Tuning an antibody against a Bacteroidota AIG2-like protein

The target is a gamma-glutamylcyclotransferase AIG2-like domain-containing protein from Bacteroidota.

Target sequence: MNQTTVHQIFVYGSLRSGFNAPAYEYISRYFQLVAPAKVRGLLFDMGEYPAAVPTQQDHFLLGELYAIKQEEEFGWALDQLDEYEGINESPEDSPVSFKRELVEVITESGNTIAWIYWFSGSIADKPLIASGDVLEYLHQQQQKK

Starting antibody Fv, with heavy (HC) and light (LC) chains each numbered sequentially: VH: QVQLQQSGAELVKPGASVKLSCKASGYTFTNSYMYWVKQRPGQGLEWIGEIDPENGEANFNEKFKSKATLTVDKSSSTAYMQLSSLTSEDSAVYYCTRGSKPYYWGQGTLVTVSA VL: DIQMTQSPASLSVSVGETVTITCRASENIGGFFAWYQQKQGKSPQLLVYAASKLADGVPSRFSGSGSGTQYSLKINSLQSEDFGSYYCQHSYTLPFTFGGGTKLEIK

This is the structural model for those sequences.
């Protein structure tokens, strides 16, 4: 019931600054960076995109915490991100989709609650990004050529 | 109530310039991009460009980059578009619209370029 | 620039009929997509955002769908107030181009 009052998102993949996906333009228009942040989870290289799943292990996603600039626009902005992440597609009709959930986010100034997009498909045989940092991973892949 | 109030119709000669205004109210002006859209009589919509009222930075459709100049006045919550070197191809209705939640369009300003 | 190819350019239909208007993007736009309605002599109004979400106050006879490069607007049981022009627009990468429009006329 109180989930509609959470006006923050945590991004770790293609929506993160520095990933250079076009969708980040949308993030920067409606949201303000609050802090670098981390969330407990496992990050995988799906080939064309990174994907994270929740975990109880001591593994963390490194990313960014954002807050909406104007509260009245949060639902509208989130609906667009939901469409981008494939949430509006049937799981049976799309093998690639994400689920939006609330999660505890860790920052240097304390913990808070934000929305995250968890991968809802199979991670079988996908490389783990052990650092939890997609940008570091991509940089290392470019150094390998 | 969110409103975008545009300036009145313009009748101008070829080669002249015109400056159109769009006064915003009912929201925080600096938190949303302002878009400008052109519609020639009986024609479709063309996206001209946008301006970030926070810092005054503008982006344009390349077609309009040499034609349009976008500015803002934060103190009056007003966006401006200047059209230069006018030709008959510039005769159109020009709209401003709030880019973040485009439920709100100005009423349009008719520009007529006539010798 | 991403090109938005809208079809048909015009339609003549009767009240009560169902119509579908389509829009194709020249590249994947990730659902950053909207439909607008413009009645004669009026400003455009948002109908659909995020490909499938109805804007506030839009009747449920309107529906948007699609993903990737292919998007559609469906109008069930047309009403007399639905005649006018319809435009698609993407908001993925600059510039945020419109489709060419569809004029919906009374048969």
């Amino acid at each position: 019931m109180n989930q509609t009052t959470v006006h923050q998102i945590f991004v770790y993949g293609s929506l993160r600054s520095g990933f250079n996906a076009p969708a980040y333009e949308y993030i920067s228009r409606y949201f303000q960076l609050v802090a670098p942040a981390k969330v407990r989870g496992l990050l995988f290289d799906m080939g064309e995109y990174p994907a994270a799943v929740p975990t109880q292990q001591d593994h963390f996603l490194l990313g960014e915490l954002y807050a909406i600039k104007q509260e009245e626009e949060f639902g509208w902005a989130l609906d667009q991100l939901d469409e981008y992440e494939g949430i509006n597609e049937s799981p049976e009709d799309s093998p690639v989709s994400f689920k939006r959930e609330l999660v505890e986010v860790i920052t240097e100034s304390g913990n808070t609650i934000a929305w995250i997009y968890w991968f809802s498909g199979s991670i079988a045989d996908k490389p783990l990004i052990a650092s939890g940092d997609v940008l570091e991973y991509l940089h290392q892949q470019q150094q390998k050529k | 109530q969110v409103q975008l109030q545009q300036s009145g119709a313009e009748l101008v000669k070829p080669g002249a310039s015109v400056k159109l205004s769009c006064k915003a109210s009912g929201y925080t002006f600096t938190n949303s991009y302002m878009y400008w859209v052109k519609q020639r009589p009986g024609q479709g919509l063309e996206w001209i460009g946008e301006i970030d009222p926070e810092n005054g930075e503008a982006n344009f459709n390349e077609k309009f980059k040499s034609k349009a100049t976008l500015t803002v006045d934060k103190s009056s919550s007003t966006a401006y578009m200047q059209l230069s070197s006018l030709t008959s191809e510039d005769s159109a209705v020009y709209y401003c619209t709030r880019g973040s939640k485009p439920y709100y369009w100005g009423q349009g300003t008719l520009v007529t370029v006539s010798a | 620039d991403i090109q938005m190819t809208q079809s048909p350019a015009s339609l003549s239909v009767s009240v009560g009929e169902t119509v579908t208007i389509t829009c194709r993007a020249s590249e994947n736009i990730g659902g950053f997509f909207a439909w607008y309605q413009q009645k004669q002599g009026k400003s455009p109004q948002l109908l659909v955002y995020a490909a499938s979400k109805l804007a506030d106050g839009v009747p449920s006879r309107f529906s948007g769908s699609g993903s990737g490069t292919q998007y559609s607007l469906k109008i069930n049981s047309l009403q007399s107030e639905d005649f006018g022009s319809y435009y698609c627009q993407h908001s993925y990468t600059l510039p945020f181009t419109f489709g060419g429009g569809t004029k919906l006329e009374i048969k």

All structures and binding effects described here are predicted by computation, and none has been measured.

Round 1. The starting design, our first reference, receives HC Y33W and R98L with LC G31Q and Y92L. Originally, HC Tyr33 rests against target Arg29, HC Arg98 forms a salt bridge with target Glu73, LC Gly31 makes a backbone hydrogen bond to target Gln80, and LC Tyr92 touches target Pro22. The calculation strongly disfavors the combination. No reliable binding geometry emerges, so losing the salt bridge is only one possible cause.

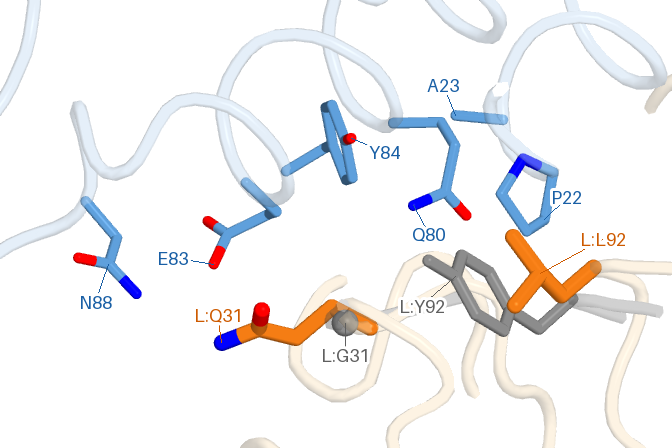
LC Y92L and G31Q near target Pro22 and Gln80, with old side chains gray, new ones orange and target residues blue. The close-ups each come from a single predicted structure, whose polar contacts are dashed; some don't hold up in repeat predictions, and the text doesn't count them.

Round 2. HC S32T and G99D replace a serine hydrogen-bonded to target Gln70 and a glycine whose backbone bonds to target Tyr30. This pair is superior by the score and becomes the reference. HC Asp99 keeps the backbone bond, adds another hydrogen bond to Tyr30 and forms a salt bridge with target Arg29, while HC Thr32 only grazes the target. The new charge pair seems the likelier contributor, though neither mutation is tested alone.

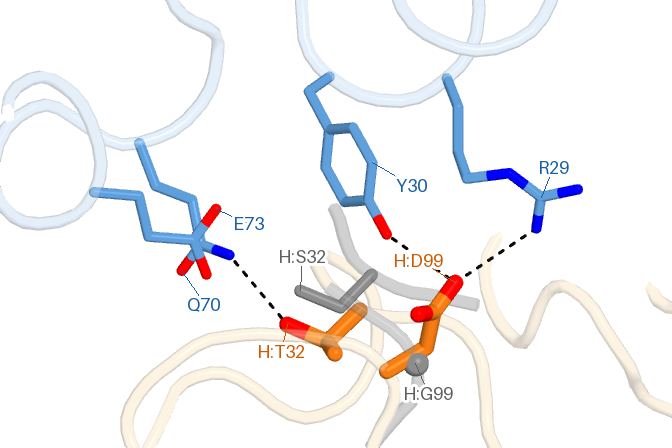
HC G99D and S32T with target Arg29, Tyr30, Gln70 and Glu73.

Round 3. HC E50Q and D99L arrive with LC F32N. Both HC acids pair with target Arg29, and LC Phe32 nestles among target Ala23, Tyr26, Gln80 and Tyr84. The variant is far inferior by the score and cannot be placed confidently on the target. Neutralizing both partners of the arginine while removing a well-packed ring plausibly weakens two anchors at once.

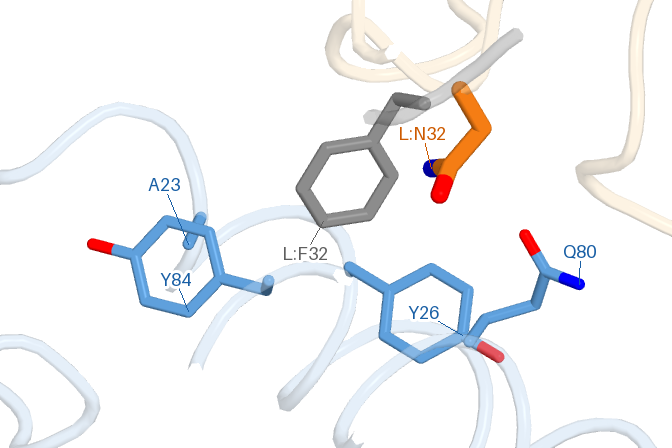
LC F32N among target Ala23, Tyr26, Gln80 and Tyr84.

Round 4. The mutations are HC N31K, K101P and P102K, plus LC F96Y. In the reference, HC Asn31 hydrogen-bonds to target Gln70, HC Lys101 lies against target Trp76, HC Pro102 has no consistent contact, and LC Phe96 touches target Arg29. The calculation favors the set, and all four carry forward. HC Pro101 now fits against target Tyr30, Glu73 and Trp76, with HC Lys102 also meeting the latter two. HC Lys31 bonds to the backbone of target Lys69, LC Tyr96 hydrogen-bonds to target Arg29, and LC Leu46 reaches target Trp76. Fuller packing around the tryptophan and the added tyrosine hydroxyl may both help.

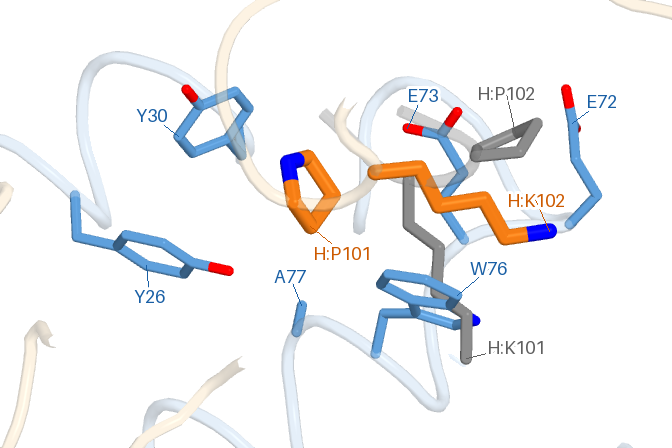
HC K101P and P102K near target Tyr30, Glu73 and Trp76, with the old binder overlaid on the new pose.

Round 5. HC T32S and Y33L are combined with LC G30F. At this stage HC Thr32 hydrogen-bonds to target Gln70, HC Tyr33 leans on target Arg29, and LC Gly30 skims target Gln80, Glu83 and Tyr84. By the score the result is superior, making it the new reference. LC Phe30 packs against target Tyr84, whereas HC Ser32 has no lasting contact and HC Leu33 only brushes target Arg29. The added aromatic packing may outweigh what the HC gives up.

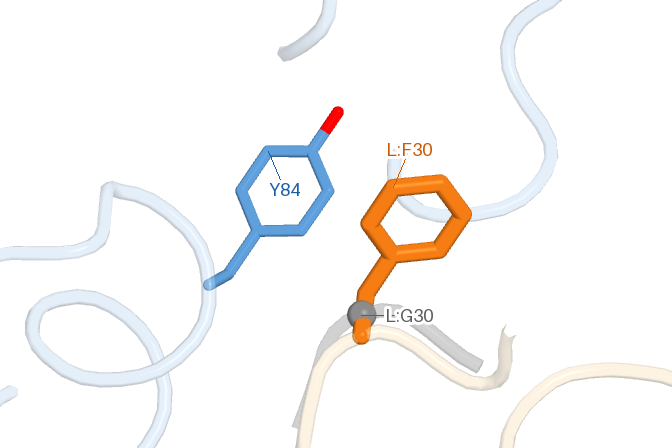
LC G30F beside target Tyr84.

Round 6. HC L33S and D99L accompany LC F33Y and Y49P. HC Asp99 bonds to target Arg29 and Tyr30, while LC Tyr49 covers target Trp76 and hydrogen-bonds to target Asp79. HC Leu33 and LC Phe33 make only glancing contacts. This design is heavily disfavored by the calculation. HC Leu99 still touches the arginine and LC Pro49 the tryptophan, but neither can supply the former polar bonds, which probably explains much of the drop.

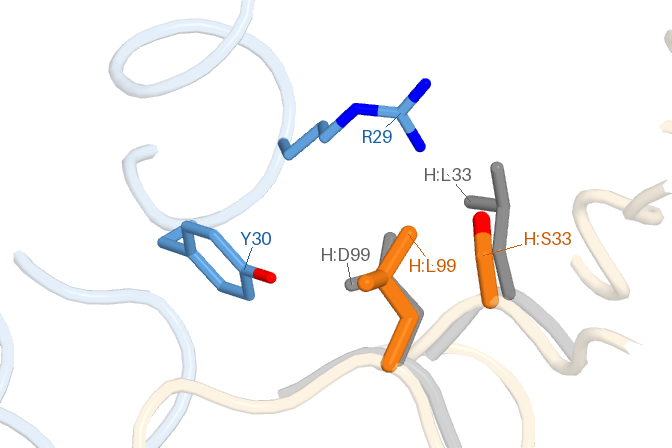
HC D99L and L33S with target Arg29 and Tyr30.

Round 7. HC P101K and LC Y96T exchange a proline seated against target Tyr30, Glu73, Trp76 and Ala77 and a tyrosine bonded to target Arg29. The score rates the pair far inferior. HC Lys101 retains only the tryptophan contact, LC Thr96 makes no stable contact, and HC Lys102 and LC Leu46 both lose target Trp76. The rigid proline may shape the loop for its neighbors, although the shorter LC side chain could matter too.

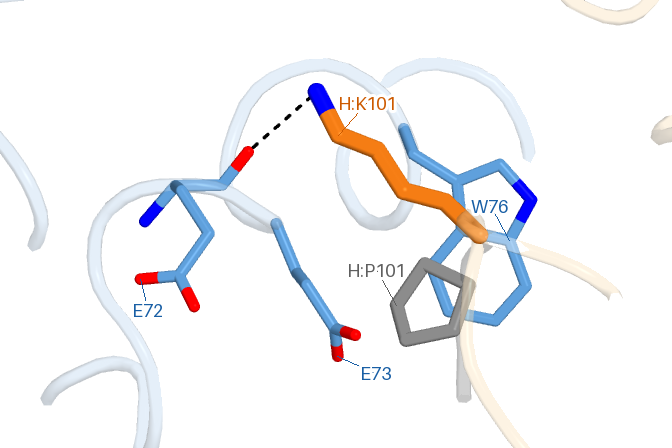
HC P101K near target Glu72, Glu73 and Trp76, with the old binder overlaid on the new pose.

Round 8. HC S100K joins LC F30Y, L94P and Y96K. Beforehand, HC Ser100 hydrogen-bonds to target Glu73, LC Phe30 meets target Tyr84, and target Arg29 is grazed by LC Leu94 and bonded by LC Tyr96. The calculation disfavors the change. HC Lys100 gains a salt bridge to target Glu73 and LC Tyr30 preserves the ring contact, but LC Lys96 puts a positive charge beside target Arg29, which loses its bridge to HC Glu50. That repulsion may cost more than the new pairing earns.

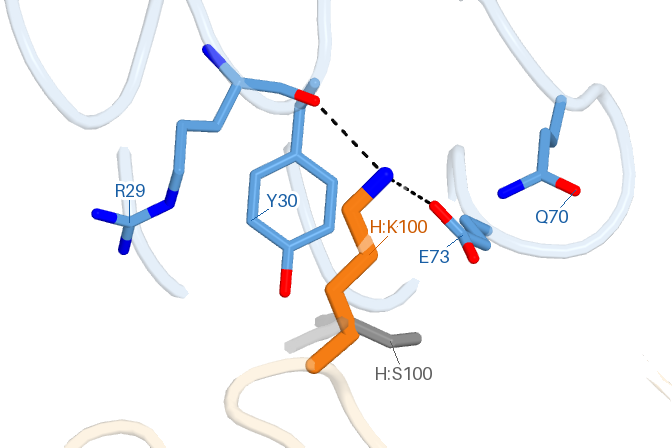
HC S100K with target Arg29, Tyr30 and Glu73.

Round 9. LC Y49L and A50I alter neighbors: the tyrosine engages target Trp76 and Asp79, and the alanine touches target Gln80. The variant is inferior to the reference by the score. LC Ile50 spreads across target Asp79, Gln80 and Glu83, while LC Leu49 keeps the tryptophan contact without the hydrogen bond to target Asp79. HC Glu50 also ends up near the like-charged target Glu25. Extra hydrocarbon on this polar patch appears a poor trade for the lost bond.

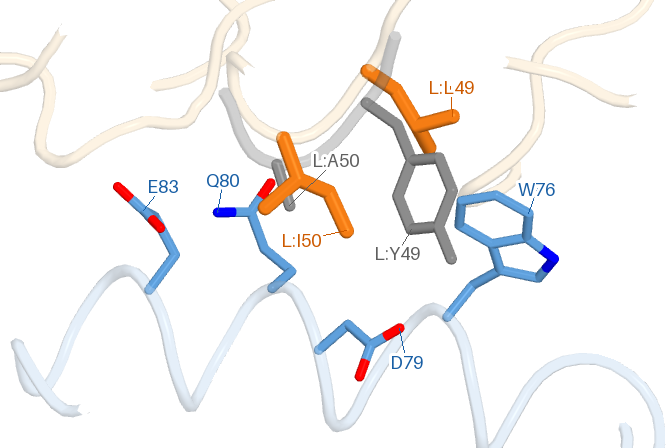
LC Y49L and A50I against target Trp76, Asp79, Gln80 and Glu83.

Round 10. Next come LC F32W and L94D. The phenylalanine sits among target Ala23, Tyr26, Gln80 and Tyr84, and the leucine scarcely reaches target Arg29. The pair is strongly disfavored by the calculation. LC Trp32 touches the same residues as before, and LC Asp94 stays marginal, forming no salt bridge. The contacts do not explain this loss.

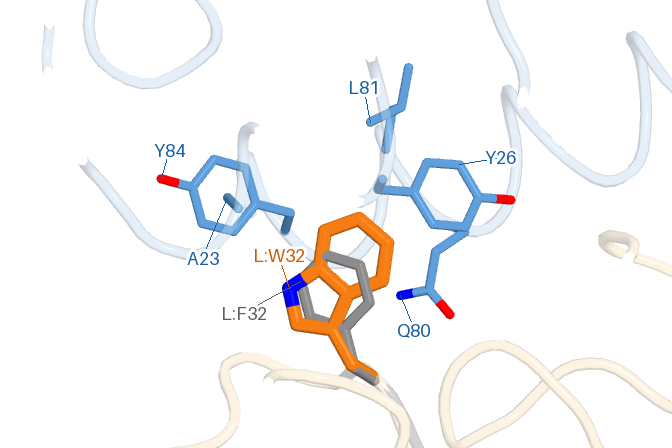
LC F32W among target Ala23, Tyr26, Gln80 and Tyr84.

Round 11. HC L33S and S100D replace a leucine at the fringe of target Arg29 and a serine hydrogen-bonded to target Glu73. By the score, this design is inferior. HC Ser33 remains peripheral, but HC Asp100 places its negative charge near target Glu73, and HC Pro101 and Lys102 each lose some packing. Swapping a hydrogen bond for repulsion is the likely problem.

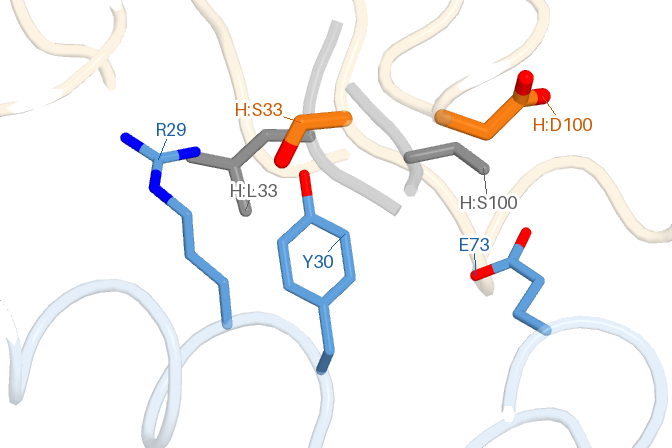
HC S100D and L33S with target Arg29, Tyr30 and Glu73.

Round 12. LC G31Y and S52Y put rings in place of the glycine whose backbone bonds to target Gln80 and a serine that brushes target Glu83. The calculation disfavors them. The backbone bond survives, and both tyrosines lie against Glu83, which loses its contact with LC Ala51. Crowding this acid with rings may shield it from water without offering a countercharge.

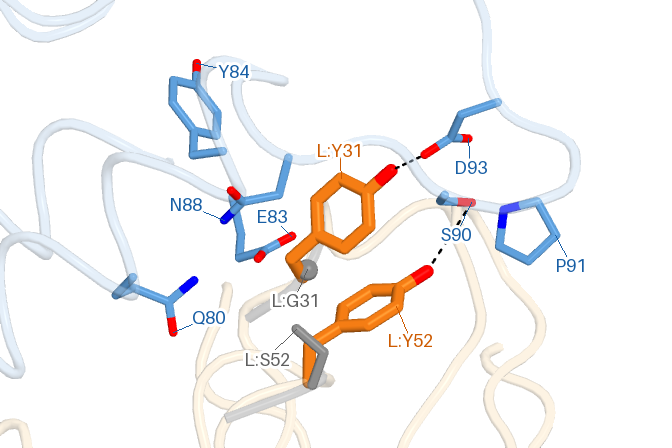
LC G31Y and S52Y near target Gln80, Glu83 and Tyr84.

Round 13. HC Y27I is paired with LC G31D. HC Tyr27 has no persistent target contact, while LC Gly31 has its backbone bond to target Gln80. The outcome is far inferior by the score. HC Ile27 hardly reaches target Gln70, and LC Asp31 keeps the bond but presses against negatively charged target Glu83. Repulsion there probably contributes, as may the loss elsewhere of the salt bridge between HC Asp99 and target Arg29.

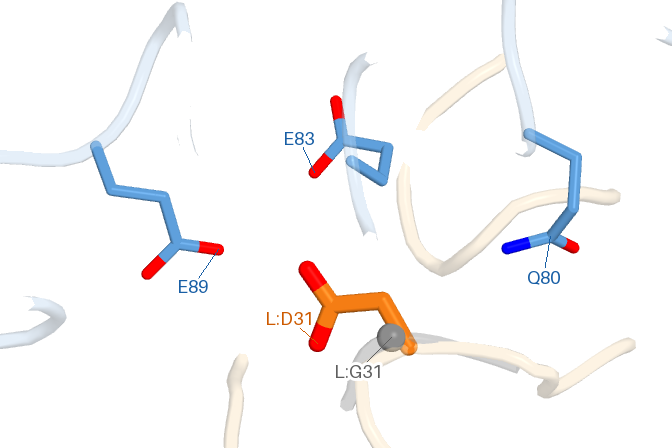
LC G31D with target Gln80, Glu83 and Glu89.

Round 14. HC L33H comes with LC F32I, A55P and Y92D. LC Phe32 occupies the patch around target Tyr26 and Tyr84, and LC Tyr92 covers target Pro22 and Ala23. HC Leu33 and LC Ala55 lightly touch target Arg29 and Trp76, respectively. The calculation strongly disfavors this set and yields no dependable pose. Removing two packing rings is a plausible cause, but there are no contacts to confirm it.

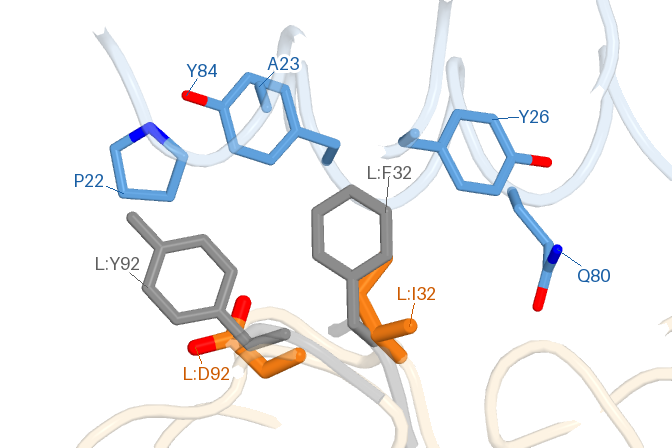
LC F32I and Y92D near target Pro22, Ala23, Tyr26 and Tyr84.

The best design is the round 5 reference, which is far superior to the start by the score and has a confidently predicted interface. It carries HC N31K, Y33L, G99D, K101P and P102K, with LC G30F and F96Y. HC position 32 is back to serine.

Final sequences: VH: QVQLQQSGAELVKPGASVKLSCKASGYTFTKSLMYWVKQRPGQGLEWIGEIDPENGEANFNEKFKSKATLTVDKSSSTAYMQLSSLTSEDSAVYYCTRDSPKYYWGQGTLVTVSA VL: DIQMTQSPASLSVSVGETVTITCRASENIFGFFAWYQQKQGKSPQLLVYAASKLADGVPSRFSGSGSGTQYSLKINSLQSEDFGSYYCQHSYTLPYTFGGGTKLEIK

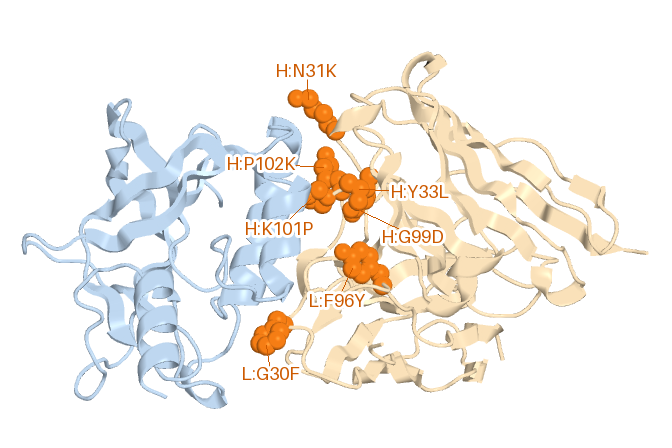
The whole final complex, with the target pale blue, the binder pale orange and side chains that differ from the start as orange spheres.

What does this target want from a binder? Every round combines mutations, so preferences at single positions are inferences. Around target Arg29, the predictions favor acids at HC 50 and 99 and a hydrogen-bonding tyrosine at LC 96. At target Glu73, they favor the positive charge of HC Arg98 and the hydroxyl of HC Ser100. Target Trp76 is enclosed by HC Pro101, HC Lys102, LC Leu46 and LC Tyr49, the last also bonding to target Asp79.

The predictions also favor aromatic cover for target Pro22, Ala23, Tyr26 and Tyr84, supplied by LC Phe30, Phe32 and Tyr92, with glycine retained at LC 31. They disfavor designs that remove the salt bridges, replace LC Phe32 with either smaller or larger side chains, put a positive charge beside target Arg29, or bring acids close to target Glu73 or Glu83.